Single replacements in a minibinder against GMP synthase subunit A

Target, GMP synthase [glutamine-hydrolyzing] subunit A: MKVYVIDNGGQWTHREWRVLKYLKVDTKILPNTTPFEEIGDVDALVLSGGSPSIASEAGRMGNNGLYLDKAPYPILGICAGMQFLCTHFGGTMGPAARPEFGKATLHVDSDGDIFNGLPREFTVWQSHNDEVKTLSEDFEVLAHTDSCRIEAVKHRKRPIYGLQFHPEVENTDHGYDIFSNFLKVVEQWNK

Starting binder, 65 residues: SEEKMFEYRLEMARRLAAQVKNYPGYSRAEYERMFREAEAAGPDDEDEIDDALDYLIDIFMANMQ

Predicted complex (target, then binder):
């Protein structure tokens, strides 16, 4: 299985690669300027978090829009990656009413897929000043925190997932399980 | 290529070092030593670049409060 990480300038892009390596995935980190045709035959992409504010610096997300439009395989967006994919498909974002930094309690609203077999509540690690405000009808909300209504999303027709929190860091409970569940989605989709 | 992926990880280390260079716990001398060791080890020894990146990430996380 090949799952590549697209770097959007995040502080934890290396940890996303490291989790995939630990899970025995064939993985690389690629610049977000990588042409889609140069990514090659992969089974999925992970879109990392980043320093760019999507509201004012969406151009710094490089080719993420092309990946979302053209990929025939699953995509997982993390933090800025989630925010970008949500707005790319017609959602909106803006400053968070209550920015989240450090530990927060995640409440799972729709279990299964990436949350399969996980508790309905667990600790996640946050680092965001902005949040997704609205979603297109093509997306459903999977989880929230007390401060943020839209913490995880899924596209209704394509295997595209977004997480506002950071599953790749040790301070998030069940982070490895979330990635492992995503890899199960990847395996089923590509069959 | 493994060489291109390795070069990109060195660039990620430079980027993260620039973000944390003024944070408590950051040592330029320690980072530069780790970075030189990672360059010398090359793409075949991922432990050295991993150590440099983990050092920087740990500085960042300790200062997120």
């Amino acid at each position: 299985m090949k799952v590549y990480v697209i770097d959007n300038g995040g502080q934890w892009t290396h940890r996303e690669w490291r989790v995939l390596k630990y899970l025995k995935v064939d993985t690389k980190i690629l610049p977000n300027t990588t042409p889609f045709e140069e990514i090659g035959d992969v089974d999925a992409l992970v879109l990392s978090g980043g320093s760019p504010s999507i509201a004012s610096e969406a151009g710094r997300m490089g080719n993420n829009g092309l990946y979302l439009d053209k990929a025939p395989y699953p995509i997982l967006g993390i933090c800025a990656g989630m925010q970008f994919l949500c707005t790319h498909f017609g959602g909106t974002m803006g400053p968070a009413a209550r920015p989240e930094f450090g530990k927060a309690t995640l409440h799972v609203d729709s279990d299964g897929d990436i949350f399969n077999g996980l508790p309905r509540e667990f600790t996640v690690w946050q680092s965001h000043n902005d949040e997704v405000k609205t979603l297109s009808e093509d997306f459903e909300v999977l989880a929230h925190t007390d401060s943020c209504r839209i913490e995880a999303v899924k596209h209704r027709k394509r295997p595209i997932y977004g997480l506002q929190f950071h599953p790749e860091v040790e301070n998030t409970d069940h982070g490895y399980d979330i990635f492992s569940n995503f890899l199960k989605v990847v395996e089923q989709w590509n069959k | 290529s493994e060489e291109k992926m390795f070069e990109y990880r060195l660039e990620m280390a430079r980027r993260l070092a620039a973000q944390v260079k003024n944070y408590p716990g950051y040592s330029r001398a320690e980072y530069e030593r780790m970075f030189r060791e990672a360059e010398a080890a090359g793409p075949d020894d991922e432990d050295e670049i991993d150590d440099a990146l983990d050092y920087l990430i740990d500085i960042f996380m300790a200062n997120m409060q």

The site comprised a helical stretch of the target (T13, H14, W17, R18), strand residues including D7, K28, I29, P31 and W125, and loops carrying G9 to W12, S127 and V169. The binder met it mainly with helix 1, through positions 5 to 19, and helix 3, through positions 46 to 61. Both chains had an arginine at position 15. All structures and effects here came from computational prediction, and none was confirmed by experiment. Each mutant carried one replacement and was compared with the working design, the best so far, which at first was the starting binder.

F60W, in helix 3, left predicted affinity about where it was. The phenylalanine had rested against target Q11 and W12, and the tryptophan lay against the same residues. The larger ring found no new partner, which may be why it brought no benefit. The working design kept F60.

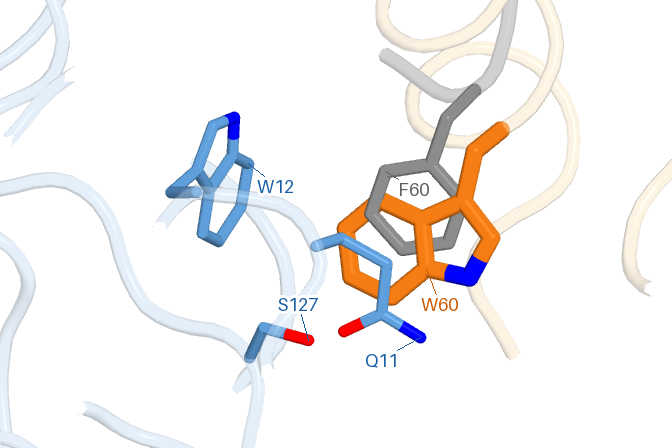
F60W beside target Q11, W12 and S127, with the old side chain in gray, the new one in orange and target residues in blue. Throughout, dashed lines are the polar contacts of just the one model drawn; the description keeps to bonds found in a majority of the models.

D50N, also in helix 3, made little difference to predicted affinity. Aspartate and asparagine both sat against target H14 and W17. Elsewhere, binder D54 gained a hydrogen bond to target H14, while binder E46 lost its salt bridge to target K21. In this setting a neutral amide seemed able to stand in for the acid, but it was not adopted.

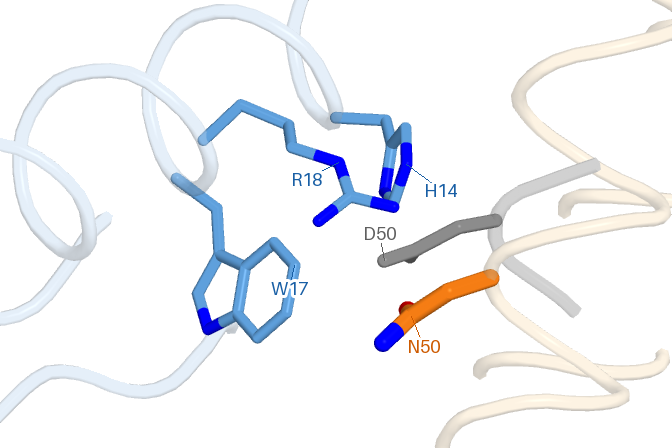
D50N with target H14, W17 and R18.

With M5Q, in helix 1, predicted affinity rose sharply. Methionine had touched target W17 and K28. Glutamine gave up W17, stayed against K28 and formed a hydrogen bond to the backbone of target I29. An amide can pair with the exposed backbone of a strand in a way that methionine cannot, and this probably anchored the start of the helix. The gain came despite some lost contacts in helix 3, including the salt bridge from binder E46 to target K21. This mutant became the working design.

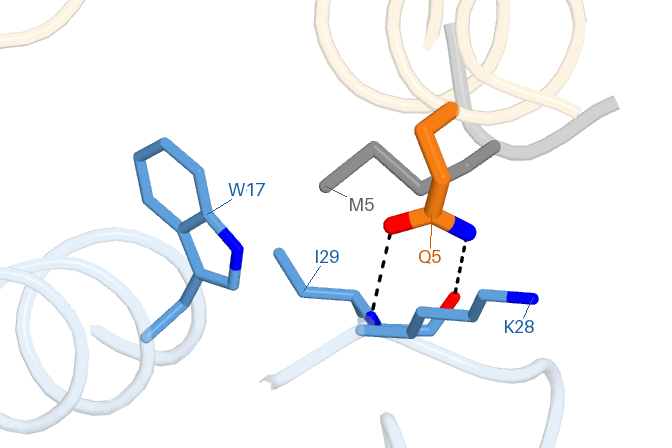
M5Q with target W17, K28 and I29.

Predicted affinity rose with R9K, one turn further along helix 1. Lysine leaned on target W17 as arginine had, so the position gained no partner of its own. Around it, binder Q5 settled against target I29 and binder D50 against H14 and W17, while binder E46 left W17. The slimmer side chain may have let its neighbours fit more closely. K9 was carried forward with Q5.

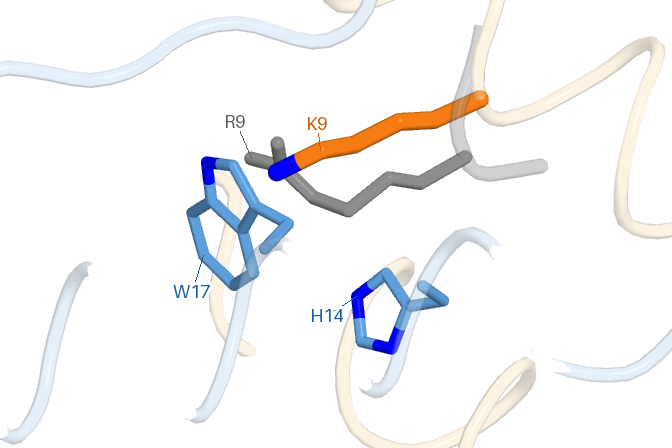
R9K with target H14 and W17.

I57H, in helix 3, lowered predicted affinity. Isoleucine had lain against target R15. Histidine kept that contact, reached target V169 and made hydrogen bonds to W12 and E170, but binder D58 lost its salt bridge to target R15. That loss, or the cost of burying a polar ring, may have outweighed the new bonds. I57 stayed.

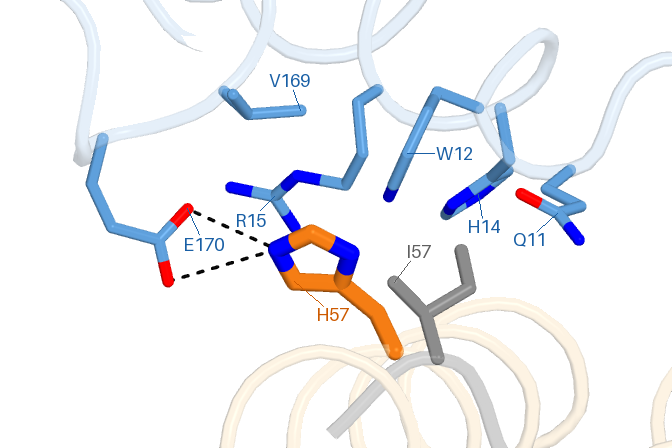
I57H among target Q11, W12, H14, R15, V169 and E170.

R15L, in the binder's helix 1, caused a steep fall in predicted affinity. The arginine had formed a salt bridge with target D7, rested on G9 and given a hydrogen bond to the backbone of G10. Leucine, shorter and unable to make either polar interaction, held no lasting contact with the target. A new hydrogen bond from binder Q19 to target Q11 evidently did not compensate, and the arginine was retained.

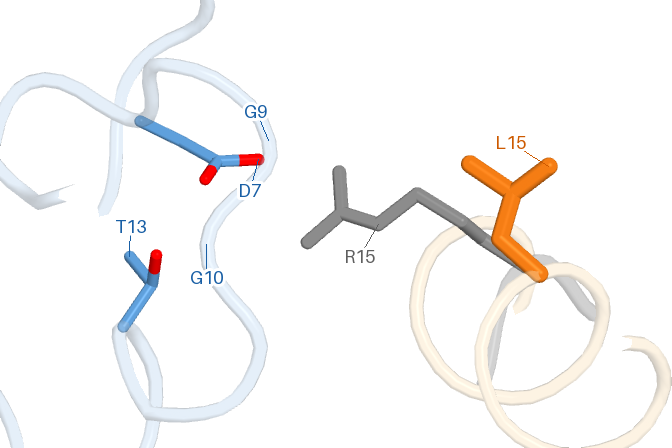
Binder R15L with target D7, G9, G10 and T13.

Predicted affinity dropped heavily with D50P. In the working design, the aspartate made a hydrogen bond to target H14 and sat against H14 and W17. The mutant could not be placed reliably on the target, so its contacts were unknown. Proline lacks both the carboxylate and the backbone NH that a helix uses, and it may have distorted helix 3. The replacement was discarded.

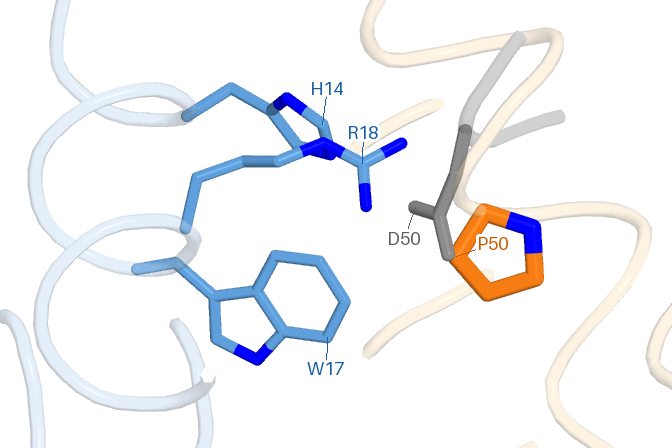
D50P, with the mutant laid onto the earlier design's pose, near target H14, W17 and R18.

Q19E, in helix 1, had no appreciable effect on predicted affinity. Glutamine only grazed target Q11 in the working design, whereas glutamate lay against it and formed a hydrogen bond. Such a bond at the rim of an interface competes with water and may have been worth little. Q19 remained.

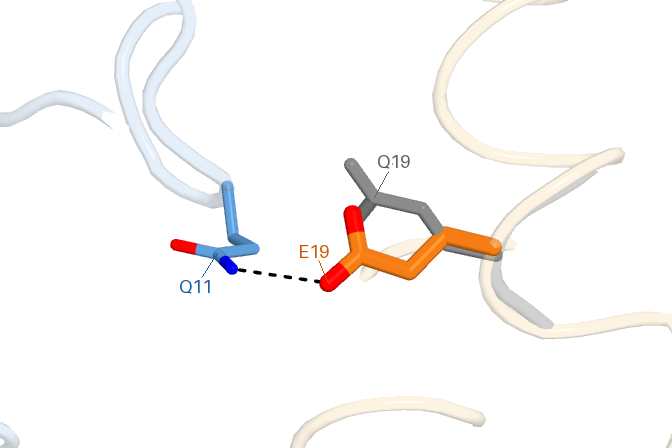
Q19E next to target Q11.

D50N was tried again, now alongside Q5 and K9, and predicted affinity fell a long way. Asparagine still touched target H14 and W17 but lacked the aspartate's hydrogen bond to H14, which bonded to binder D54 instead. In the starting binder, where the same replacement had been neutral, D50 had not made that bond. The acid therefore seemed to matter once it had taken on this role, although the contacts only partly explained so large a fall. D50 was kept.

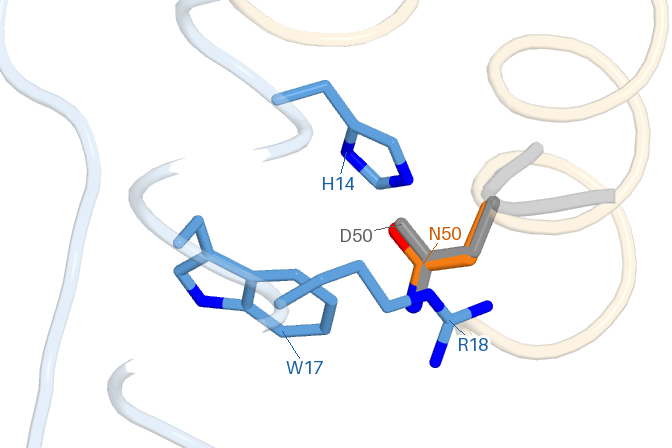
D50N in the binder carrying Q5 and K9, with target H14, W17 and R18.

L53R, in helix 3, brought a large fall in predicted affinity. Leucine had given target H14 a nonpolar surface to rest on, and with arginine no dependable binding arrangement emerged. A long, charged side chain was probably hard to accommodate against the histidine, on a target helix that already carried R15 and R18. The working design was unchanged.

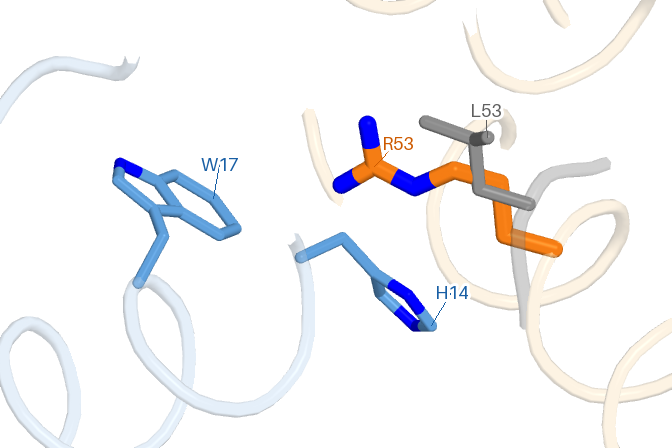
L53R with target H14 and W17.

Predicted affinity held level with L16M, in helix 1. Methionine took over the leucine's contact with target Q11, and elsewhere binder D54 came to lie against target R18. Either nonpolar side chain appeared adequate for covering Q11, and L16 was left in place.

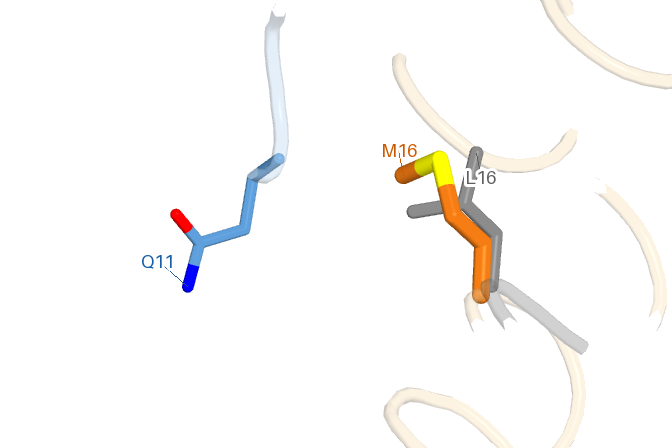
L16M next to target Q11.

R15Q in the binder reduced predicted affinity. Like leucine, glutamine made no persistent contact with the target, so the salt bridge to D7, the contact with G9 and the hydrogen bond to the G10 backbone all disappeared. Polarity alone was apparently insufficient without the arginine's reach and charge. The mutant was set aside.

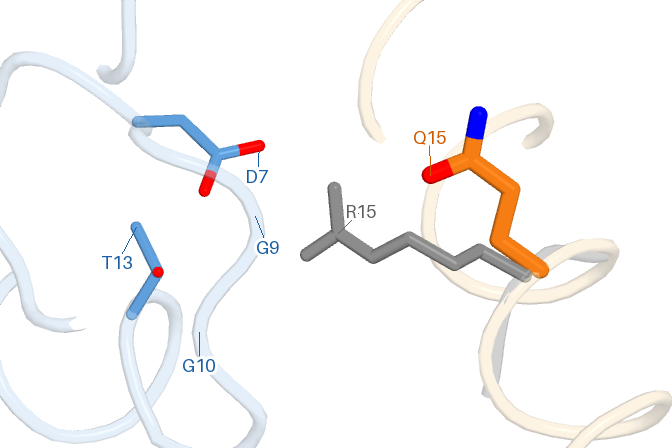
Binder R15Q with target D7, G9, G10 and T13.

D51N, in helix 3, scarcely moved predicted affinity. Both side chains only brushed target R18, which suggested that the charge here contributed little. Binder D54 lost its salt bridge to target R15 without evident cost. D51 stayed.

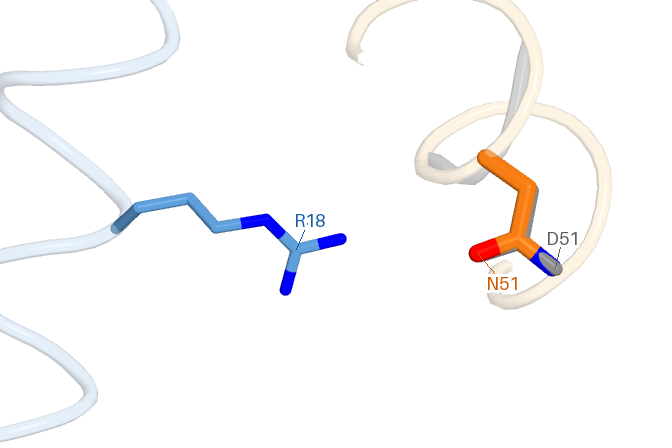
D51N near target R18.

After K9L, in helix 1, predicted affinity was essentially the same. Leucine lay against target W17, as lysine had. Binder E46 regained W17 and its salt bridge to target K21, and binder I57 reached W12, while binder D50 left W17 and D58 lost its salt bridge to target R15. Since lysine had outperformed arginine and leucine matched lysine, position 9 seemed to depend more on a compact aliphatic surface than on positive charge. K9 was retained.

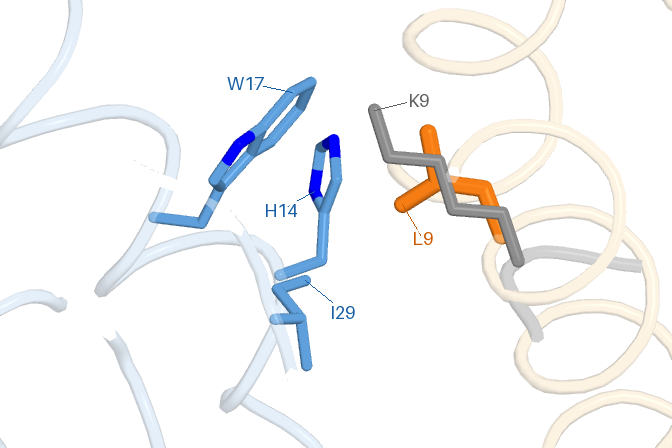
K9L with target H14, W17 and I29.

L53F, in helix 3, raised predicted affinity. Phenylalanine kept the leucine's contact with target H14, and its flat ring plausibly offered the histidine a broader nonpolar face, in keeping with the poor result for arginine here. Binder K9 now also reached target H14 and I29, and binder Q19 closed on Q11. Some contacts went, among them the hydrogen bond from binder R15 to the backbone of target G10. This mutant became the working design.

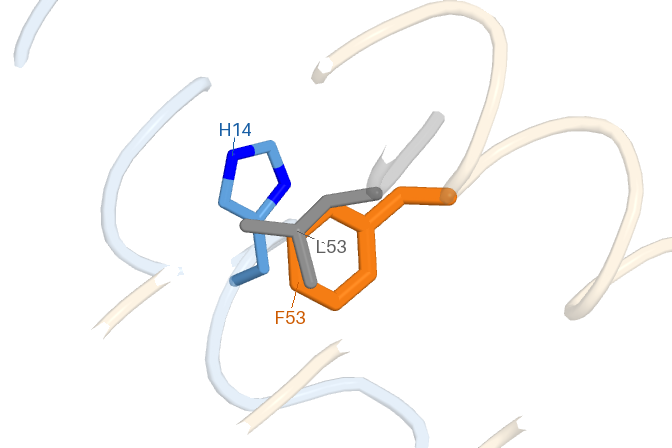
L53F against target H14.

Predicted affinity fell with R15E in the binder. The arginine had still held its salt bridge to target D7 and its contact with G9. Glutamate kept neither, and binder Q19 also drew back from target Q11. An acid would be expected to repel D7, but the loss of the arginine's interactions was the explanation common to leucine, glutamine and glutamate. The replacement was not kept.

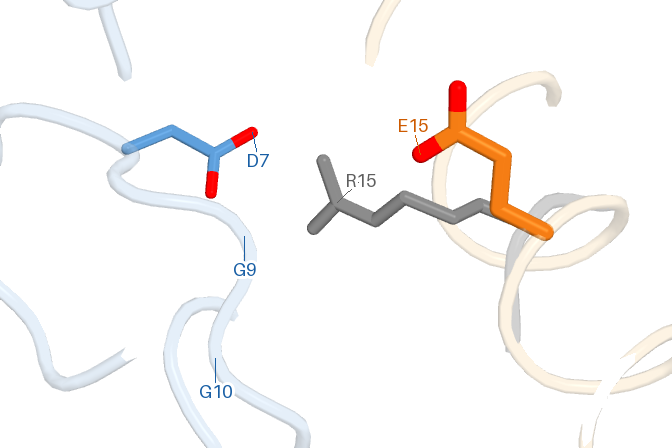
Binder R15E with target D7, G9 and G10.

The best design overall carried M5Q, R9K and L53F. Its interface was modelled with confidence, and its predicted affinity was far above that of the starting binder.

Final sequence: SEEKQFEYKLEMARRLAAQVKNYPGYSRAEYERMFREAEAAGPDDEDEIDDAFDYLIDIFMANMQ

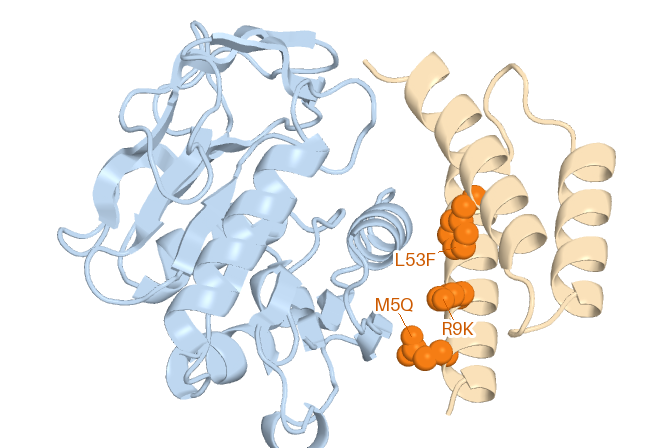
The whole final complex, with the target in pale blue, the binder in pale orange and the side chains that differ from the start as orange spheres.

On helix 1, the predictions favored glutamine at position 5 to bond with the backbone of target I29, lysine or leucine at 9 against W17, and arginine at 15 to pair with D7. On helix 3, they favored aspartate at 50 to bond with target H14, phenylalanine at 53 against that same histidine, and isoleucine over histidine at 57. Binder Y8 and M12 covered the surface around target I29, M61 and M64 covered W12 and W125, and D54 paired with R18, but these positions were never varied. The replacements tried at 16, 19, 51 and 60 made little difference. The predictions argued against giving up the binder's R15, placing arginine at 53 or proline at 50, and neutralizing D50 once it was bonded to target H14.